Student: We start with a nanobody against a phage replisome organiser N-terminal domain-containing protein, each numbered sequentially along its chain.

Target: MSDNRKYYYLKLKESYFDDDAIVLLESMQDGMLYSNILLKLYLKSLKYGGTLQLDENIPYTAQMIATITRQQVGTVERALQIFMKLGLVEPLDNGALYMSNIELFIGQSSTEGERKRRARMKISEHG

Nanobody: QVQLVESGGGSVQAGGSLRLSCAASGRTRSIFALAWFRQAPGKERENVAVIRVLSDRTYYAESVKGRFTISRDNAKNTVYLQMNSLKPEDTAVYYCAAGLDYDDNPAGPGAYDYWGQGTQVTVSS

Structure prediction before any mutation:
Amino acid sequence: MSDNRKYYYLKLKESYFDDDAIVLLESMQDGMLYSNILLKLYLKSLKYGGTLQLDENIPYTAQMIATITRQQVGTVERALQIFMKLGLVEPLDNGALYMSNIELFIGQSSTEGERKRRARMKISEHG
Amino acid sequence: QVQLVESGGGSVQAGGSLRLSCAASGRTRSIFALAWFRQAPGKERENVAVIRVLSDRTYYAESVKGRFTISRDNAKNTVYLQMNSLKPEDTAVYYCAAGLDYDDNPAGPGAYDYWGQGTQVTVSS
Repeated sequence: MSDNRKYYYLKLKESYFDDDAIVLLESMQDGMLYSNILLKLYLKSLKYGGTLQLDENIPYTAQMIATITRQQVGTVERALQIFMKLGLVEPLDNGALYMSNIELFIGQSSTEGERKRRARMKISEHG
Repeated sequence: QVQLVESGGGSVQAGGSLRLSCAASGRTRSIFALAWFRQAPGKERENVAVIRVLSDRTYYAESVKGRFTISRDNAKNTVYLQMNSLKPEDTAVYYCAAGLDYDDNPAGPGAYDYWGQGTQVTVSS
């Protein structure tokens, strides 16, 4: 086999936009923009199993995320803070960001050995 | 629960340099912005410099722009203020501050949730 490319896709339930975390996110000022950023981040994280990184060695910075989502860096910083407060994104020890609920949406057709888990998106509120 | 400890303050002649350090401990992963503020006797506390953790974007008060540099060392959870070309007007207690929430106006002290005890900087003419 000379071509071993993997094609990744995001599996969204028809109820995705009815989940409490997404409803809360979209109700905020600029919330539709944040919801768009979140989906783009899910997609960009697929190649590395939920980790937002350019390659195995280079985590995405907020500036890189701003470029790939076509947003201003301040908007991305604000969105990421909100996502972290909602439990949708978490920082890893190496400085990379991880999409906390990515396993709910994995659509890898060529991957085996990965655990198949389903869990509802968690909602975390911090005052 | 973030603790901030400043060091590096002291006395220096005008035109000299100092480097302040602020070591952060506790729940440091929740920090979105780190800043230096200063307060001279009889004056209100004022912002000197800000660094945003996710982007490393920096902001400076106009009075220190080009002379002071804020930076951080992710591995040591430490933020620095390199102060060059010091003037007597820079004499103040310098405070390290950490904010947990995004704020469009990071120069205001209300954007910061945790504060260090401060370190004295004295610049003599």

How does the binder sit?

Tutor: All structures and binding effects here are predicted, not measured. The binder lies across a target helix. Its CDR2 gathers around target E77, while CDR3 meets target R78, Q81 and K85. In CDR1, binder F32 rests on target Q81 and M84, and binder R29 reaches target P91 and D93.

Student: Do R52K, S55N and D104T together strengthen binding?

Tutor: No, predicted binding gets much weaker. In the parent sequence, our best so far, binder R52 and S55 hold target E77 by a salt bridge and a hydrogen bond, and binder D104 pairs with target R78. The variant has no reliable pose, so its contacts are unknown.

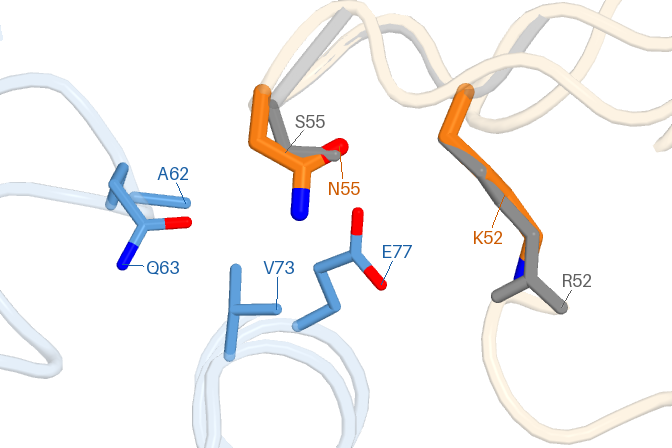
S55N and R52K on the earlier pose near target V73 and E77, with old side chains gray, new ones orange and target residues blue. Here and below, any dashes link polar atoms that lie close in one sampled model; the text counts only contacts that most of the models share.

Student: Is it true that R29K, L54K and D101A would leave binding unaffected?

Tutor: No, predicted binding would drop sharply, with no clear placement. Lysine puts a charge where binder L54 packs against target E77 and L80, and alanine cannot keep binder D101's salt bridge to target K85. Either could hurt, as could altering binder R29's link to target D93.

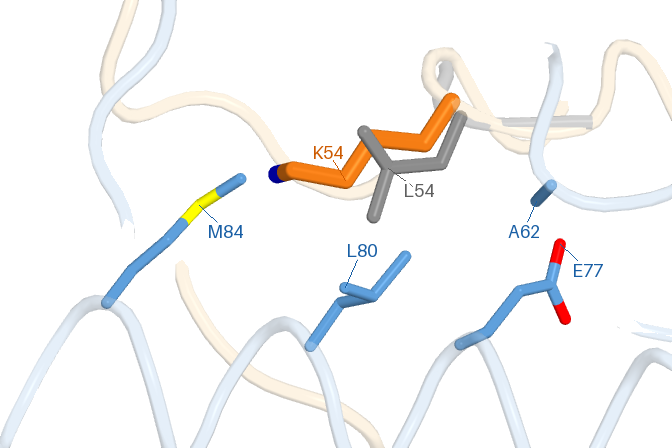
L54K on the earlier pose, beside target A62, E77, L80 and M84.

Student: What's the effect of F32Y?

Tutor: Negative, by prediction. Binder F32 lies against target Q81 and M84, and with tyrosine the pose becomes uncertain. The added hydroxyl may fit poorly in this arrangement of the loops.

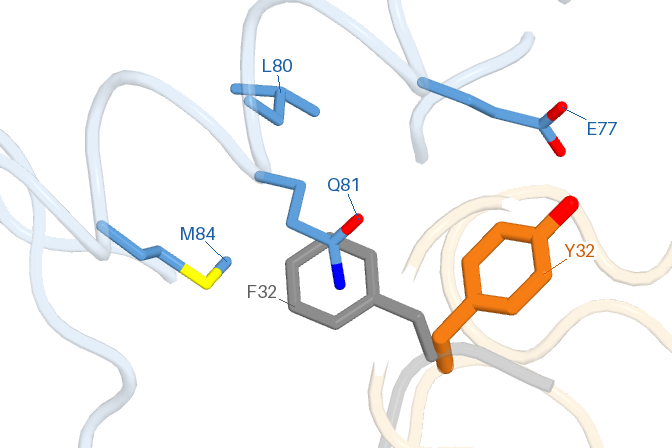
F32Y near target Q81 and M84.

Student: After S55G, D101N and D104L, how well does it bind?

Tutor: Probably far less well, and no dependable pose emerges. Glycine lacks the hydroxyl that bonds to target E77, and both binder aspartates give up the charges that pair with target K85 and R78. Their separate costs are unknown.

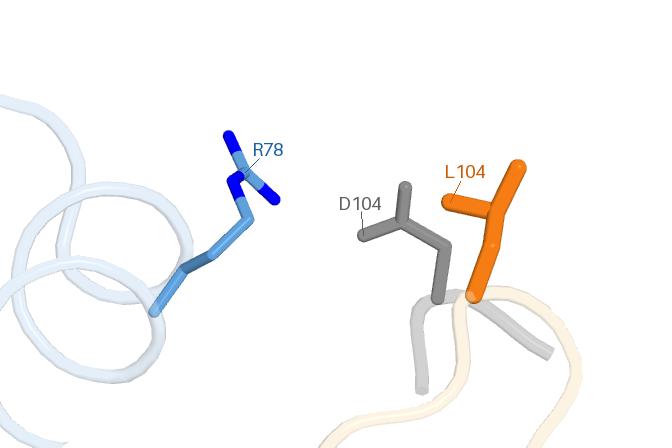
D104L on the earlier pose, beside target R78.

Student: How do R52T, L54I and R57E alter recognition of the target?

Tutor: Predicted recognition worsens greatly, leaving the placement unresolved. Both binder arginines form salt bridges with target E77. Removing them and bringing in a glutamate plausibly turns attraction into repulsion, which obscures any effect of L54I.

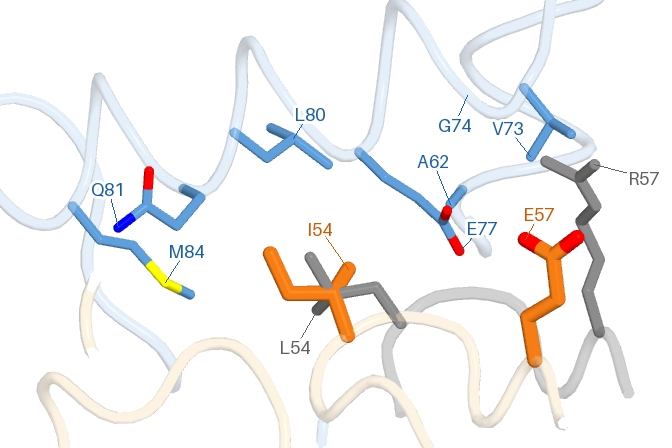
L54I and R57E near target V73, E77 and L80.

Student: Does R52I alone strengthen binding?

Tutor: No, predicted binding stays about the same. Isoleucine still packs on target E77, without the salt bridge. Binder Y102 also loses its contact with target E77, and binder D104 its pairing with target R78, so these seem dispensable here. The parent sequence stays unchanged.

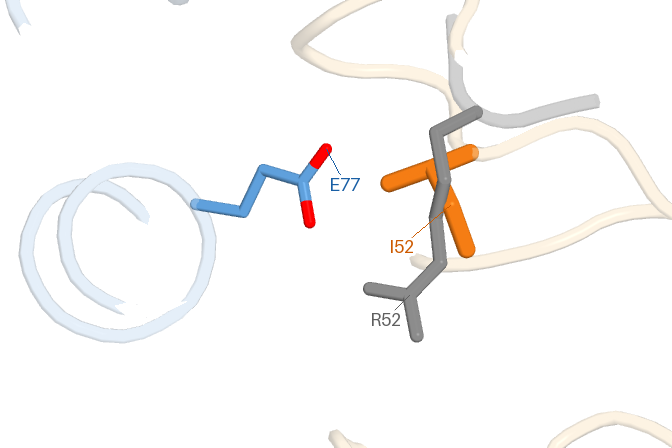
R52I beside target E77.

Student: Is it true that S30F would leave binding unaffected?

Tutor: No, predicted binding would rise. The binder's serine in CDR1 has no steady contact, whereas phenylalanine lies against target M84. Covering that nonpolar side chain probably explains the gain, and S30F joins the parent sequence.

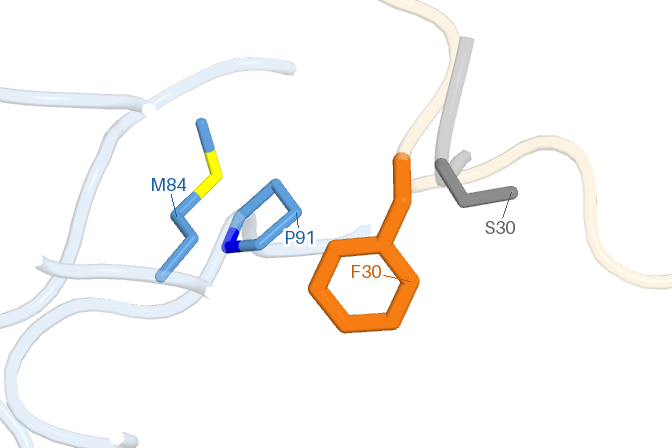
S30F near target M84 and P91.

Student: What's the effect of L54I, Y102I and D104Y?

Tutor: Positive, as modelled, so all three carry forward. Binder I54 keeps target E77 and L80 and gains Q81, but loses M84 and the backbone bond to A62. Binder I102 keeps target E77, R78 and Q81, giving up G74. Binder position 104 has no steady contact just before or after.

Elsewhere, binder F32 gains target M84 and K85 as binder F30 leaves M84, and binder D101 bonds to target Q81 as binder L100 lets go of it. Better overall packing may be responsible, but no single mutation can be credited.

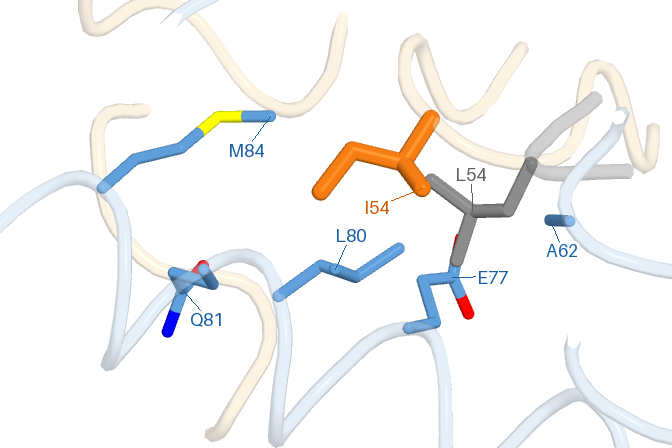
L54I among target A62, E77, L80, Q81 and M84.

Student: After S55Y, L100Q and D103E, how well does it bind?

Tutor: Probably much less well, with no settled pose. Tyrosine may be too bulky where binder S55 bonds to target E77. Binder L100's backbone bond to target K85 and binder D103's salt bridge to target R78 could also be disturbed.

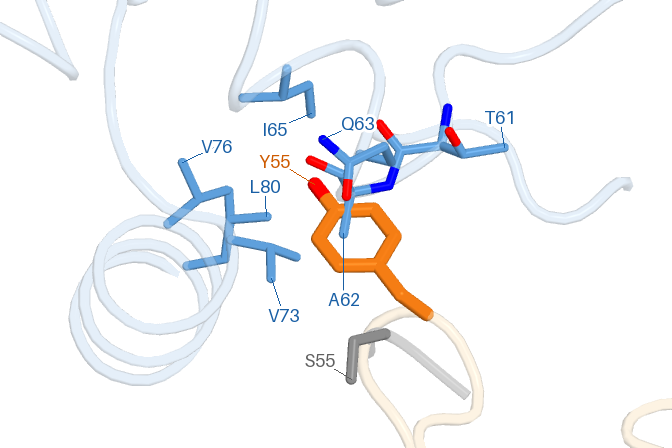
S55Y on the earlier pose, near target A62, V73 and L80.

Student: How do R57G, D101S and I102P alter recognition?

Tutor: It worsens markedly in the prediction, which gives no trustworthy pose. Glycine removes the side chain covering target V73, and serine the charge facing target K85. Proline might also distort CDR3, where binder I102's backbone bonds to target Q81.

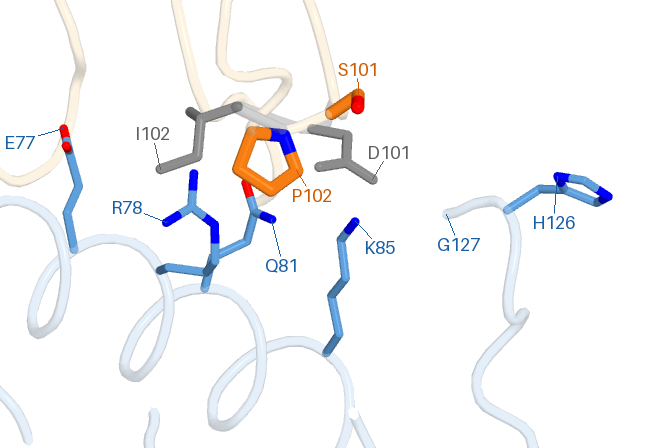
I102P and D101S on the earlier pose, near target R78, Q81 and K85.

Student: Does F32Y strengthen binding in the current parent sequence?

Tutor: No, predicted binding gets much weaker, and the placement is again uncertain. Binder F32 now nestles against target Q81, M84 and K85, a spot that may leave little room for a hydroxyl.

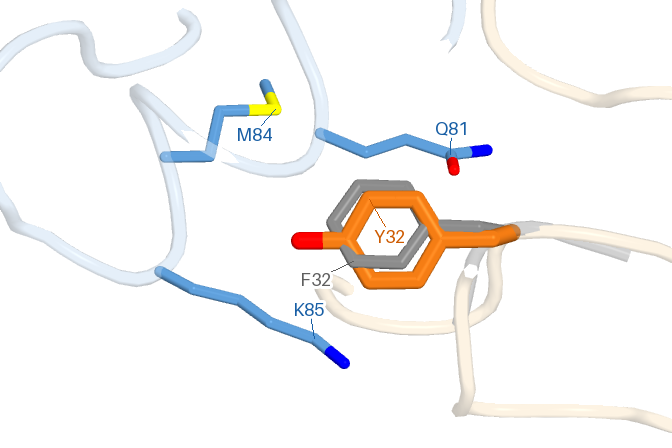
F32Y beside target Q81, M84 and K85.

Student: Is it true that F32Y, R52I and D103S together would leave binding unaffected?

Tutor: No, predicted binding would rise greatly, making this the parent sequence. The pose shifts, and binder Y32 lies on target E77, R78 and Q81, away from M84 and K85. Binder I52 packs on target E77 without a salt bridge, and binder S103 only grazes target R78, which the aspartate paired with.

Binder F30 returns to target M84, and both it and binder L100 make backbone bonds to target Q81. Binder I54 and D101 lose target Q81, and binder I102 loses target E77. Perhaps the smaller side chains let tyrosine settle somewhere new. F32Y alone is unfavorable and R52I alone is neutral in an earlier parent, so the credit stays with the combination.

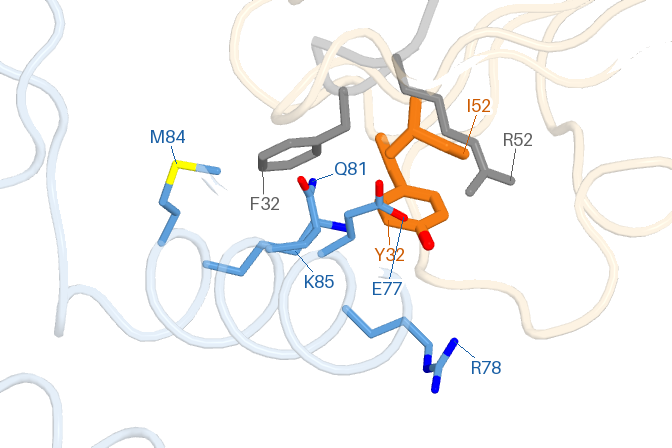
F32Y and R52I near target E77, R78 and Q81.

Student: What's the effect of I52V, S55V and Y104F?

Tutor: Negative, strongly so in the prediction, with no firm pose. In the parent sequence, binder Y104 now packs on target Q29, D30 and R78 and hydrogen-bonds to target D30, Y34 and the Q29 backbone. Phenylalanine lacks its hydroxyl, while the valines trim packing and remove a hydrogen bond at target E77. Any of these could matter.

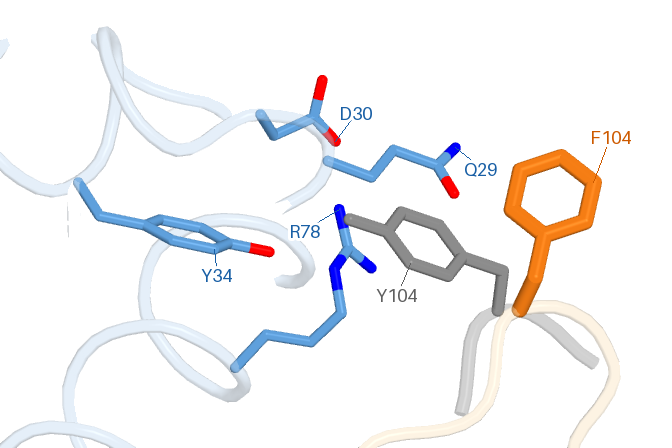
Y104F on the earlier pose, near target Q29, D30, Y34 and R78.

Student: After S103G, how well does it bind?

Tutor: Probably far less well. Trading a faint touch on target R78 for no steady contact hardly explains that. However, binder L100 loses its backbone bond to target Q81, binder D101 its salt bridge to target K85, and binder Y104 its packing on target Q29. Glycine may make CDR3 too flexible.

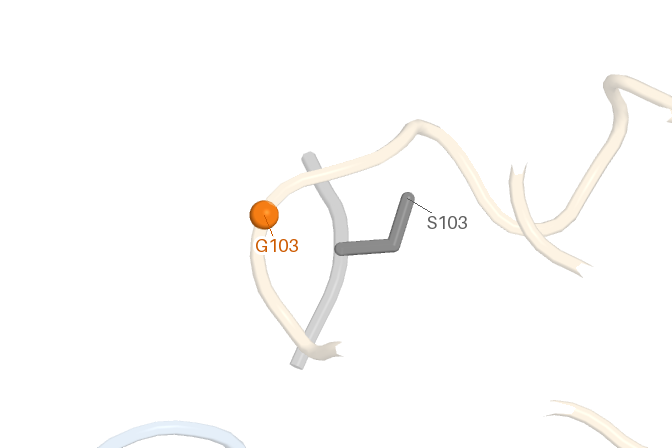
S103G, with no target residue close enough to be drawn.

Student: How do I54F, S55W and R57N alter recognition?

Tutor: Computed recognition is much worse, with no convincing placement. Two large rings may crowd CDR2 where binder I54 and S55 fit against target E77, and asparagine cannot reproduce binder R57's salt bridge to that residue.

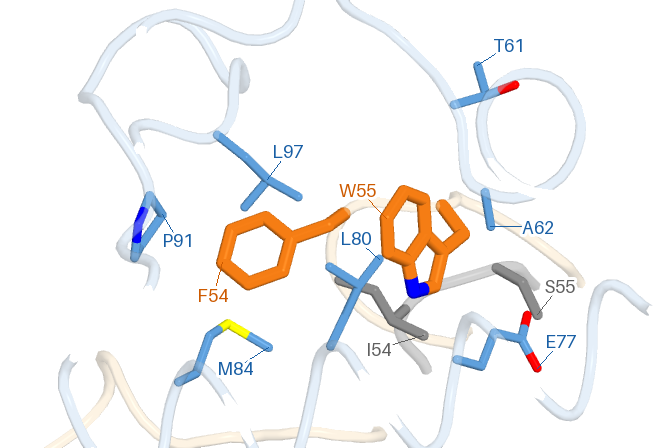
S55W and I54F near target A62, E77, L80 and M84.

Student: Do L100V, I102Y and S103L strengthen binding?

Tutor: No, predicted binding gets far weaker, and the pose is undetermined. Binder I102 fits against target R78, Q81 and I82, where the original tyrosine may no longer be accommodated. The neighboring mutations could also disturb binder L100's backbone bonds to target Q81 and K85.

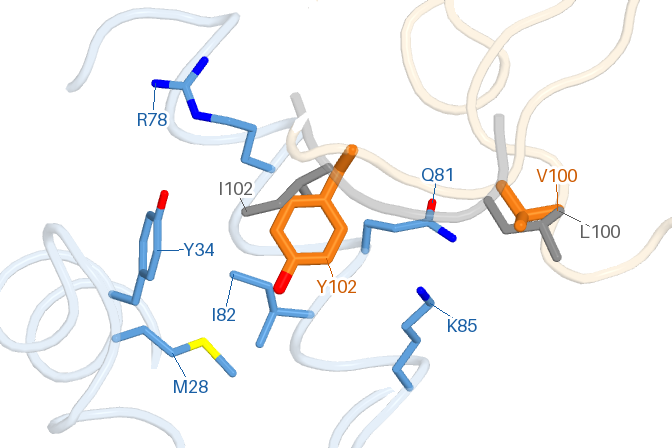
I102Y and L100V on the earlier pose, near target R78, Q81, I82 and K85.

Student: Which design is best overall?

Tutor: The one carrying S30F, F32Y, R52I, L54I, Y102I, D103S and D104Y. It is predicted to bind far better than the start, with a confidently modelled interface.

Its sequence is: QVQLVESGGGSVQAGGSLRLSCAASGRTRFIYALAWFRQAPGKERENVAVIIVISDRTYYAESVKGRFTISRDNAKNTVYLQMNSLKPEDTAVYYCAAGLDISYNPAGPGAYDYWGQGTQVTVSS

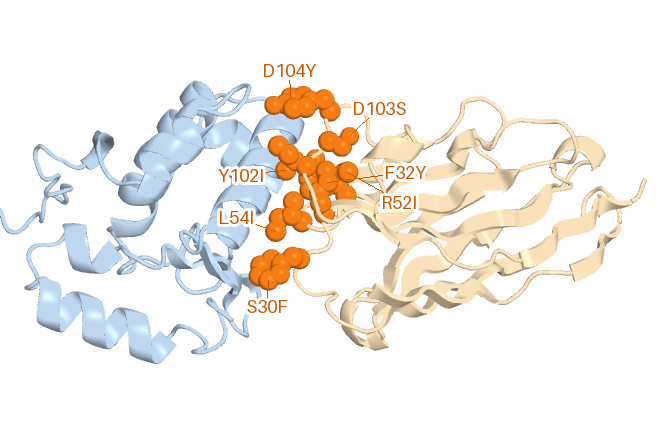
The final complex, with the target pale blue, the binder pale orange and side chains that differ from the start as orange spheres.

Student: So what does this target want from a binder?

Tutor: The predictions favor close packing along the target helix from V73 to K85. That means aromatic rings at binder 30 and 32, covering target M84 and Q81, and branched nonpolar side chains at binder 52, 54 and 102, against target E77, L80 and I82.

They also favor keeping a few polar partners: binder S55 and R57 for target E77, binder D101 and the L100 backbone for target K85, and binder Y104 for target D30 and Y34. That evidence is less direct, since these positions change only in groups.

The predictions argue against glycine at binder 103, against F32Y without its accompanying mutations, and, more tentatively, against bulk at binder 55 or an acidic side chain facing target E77.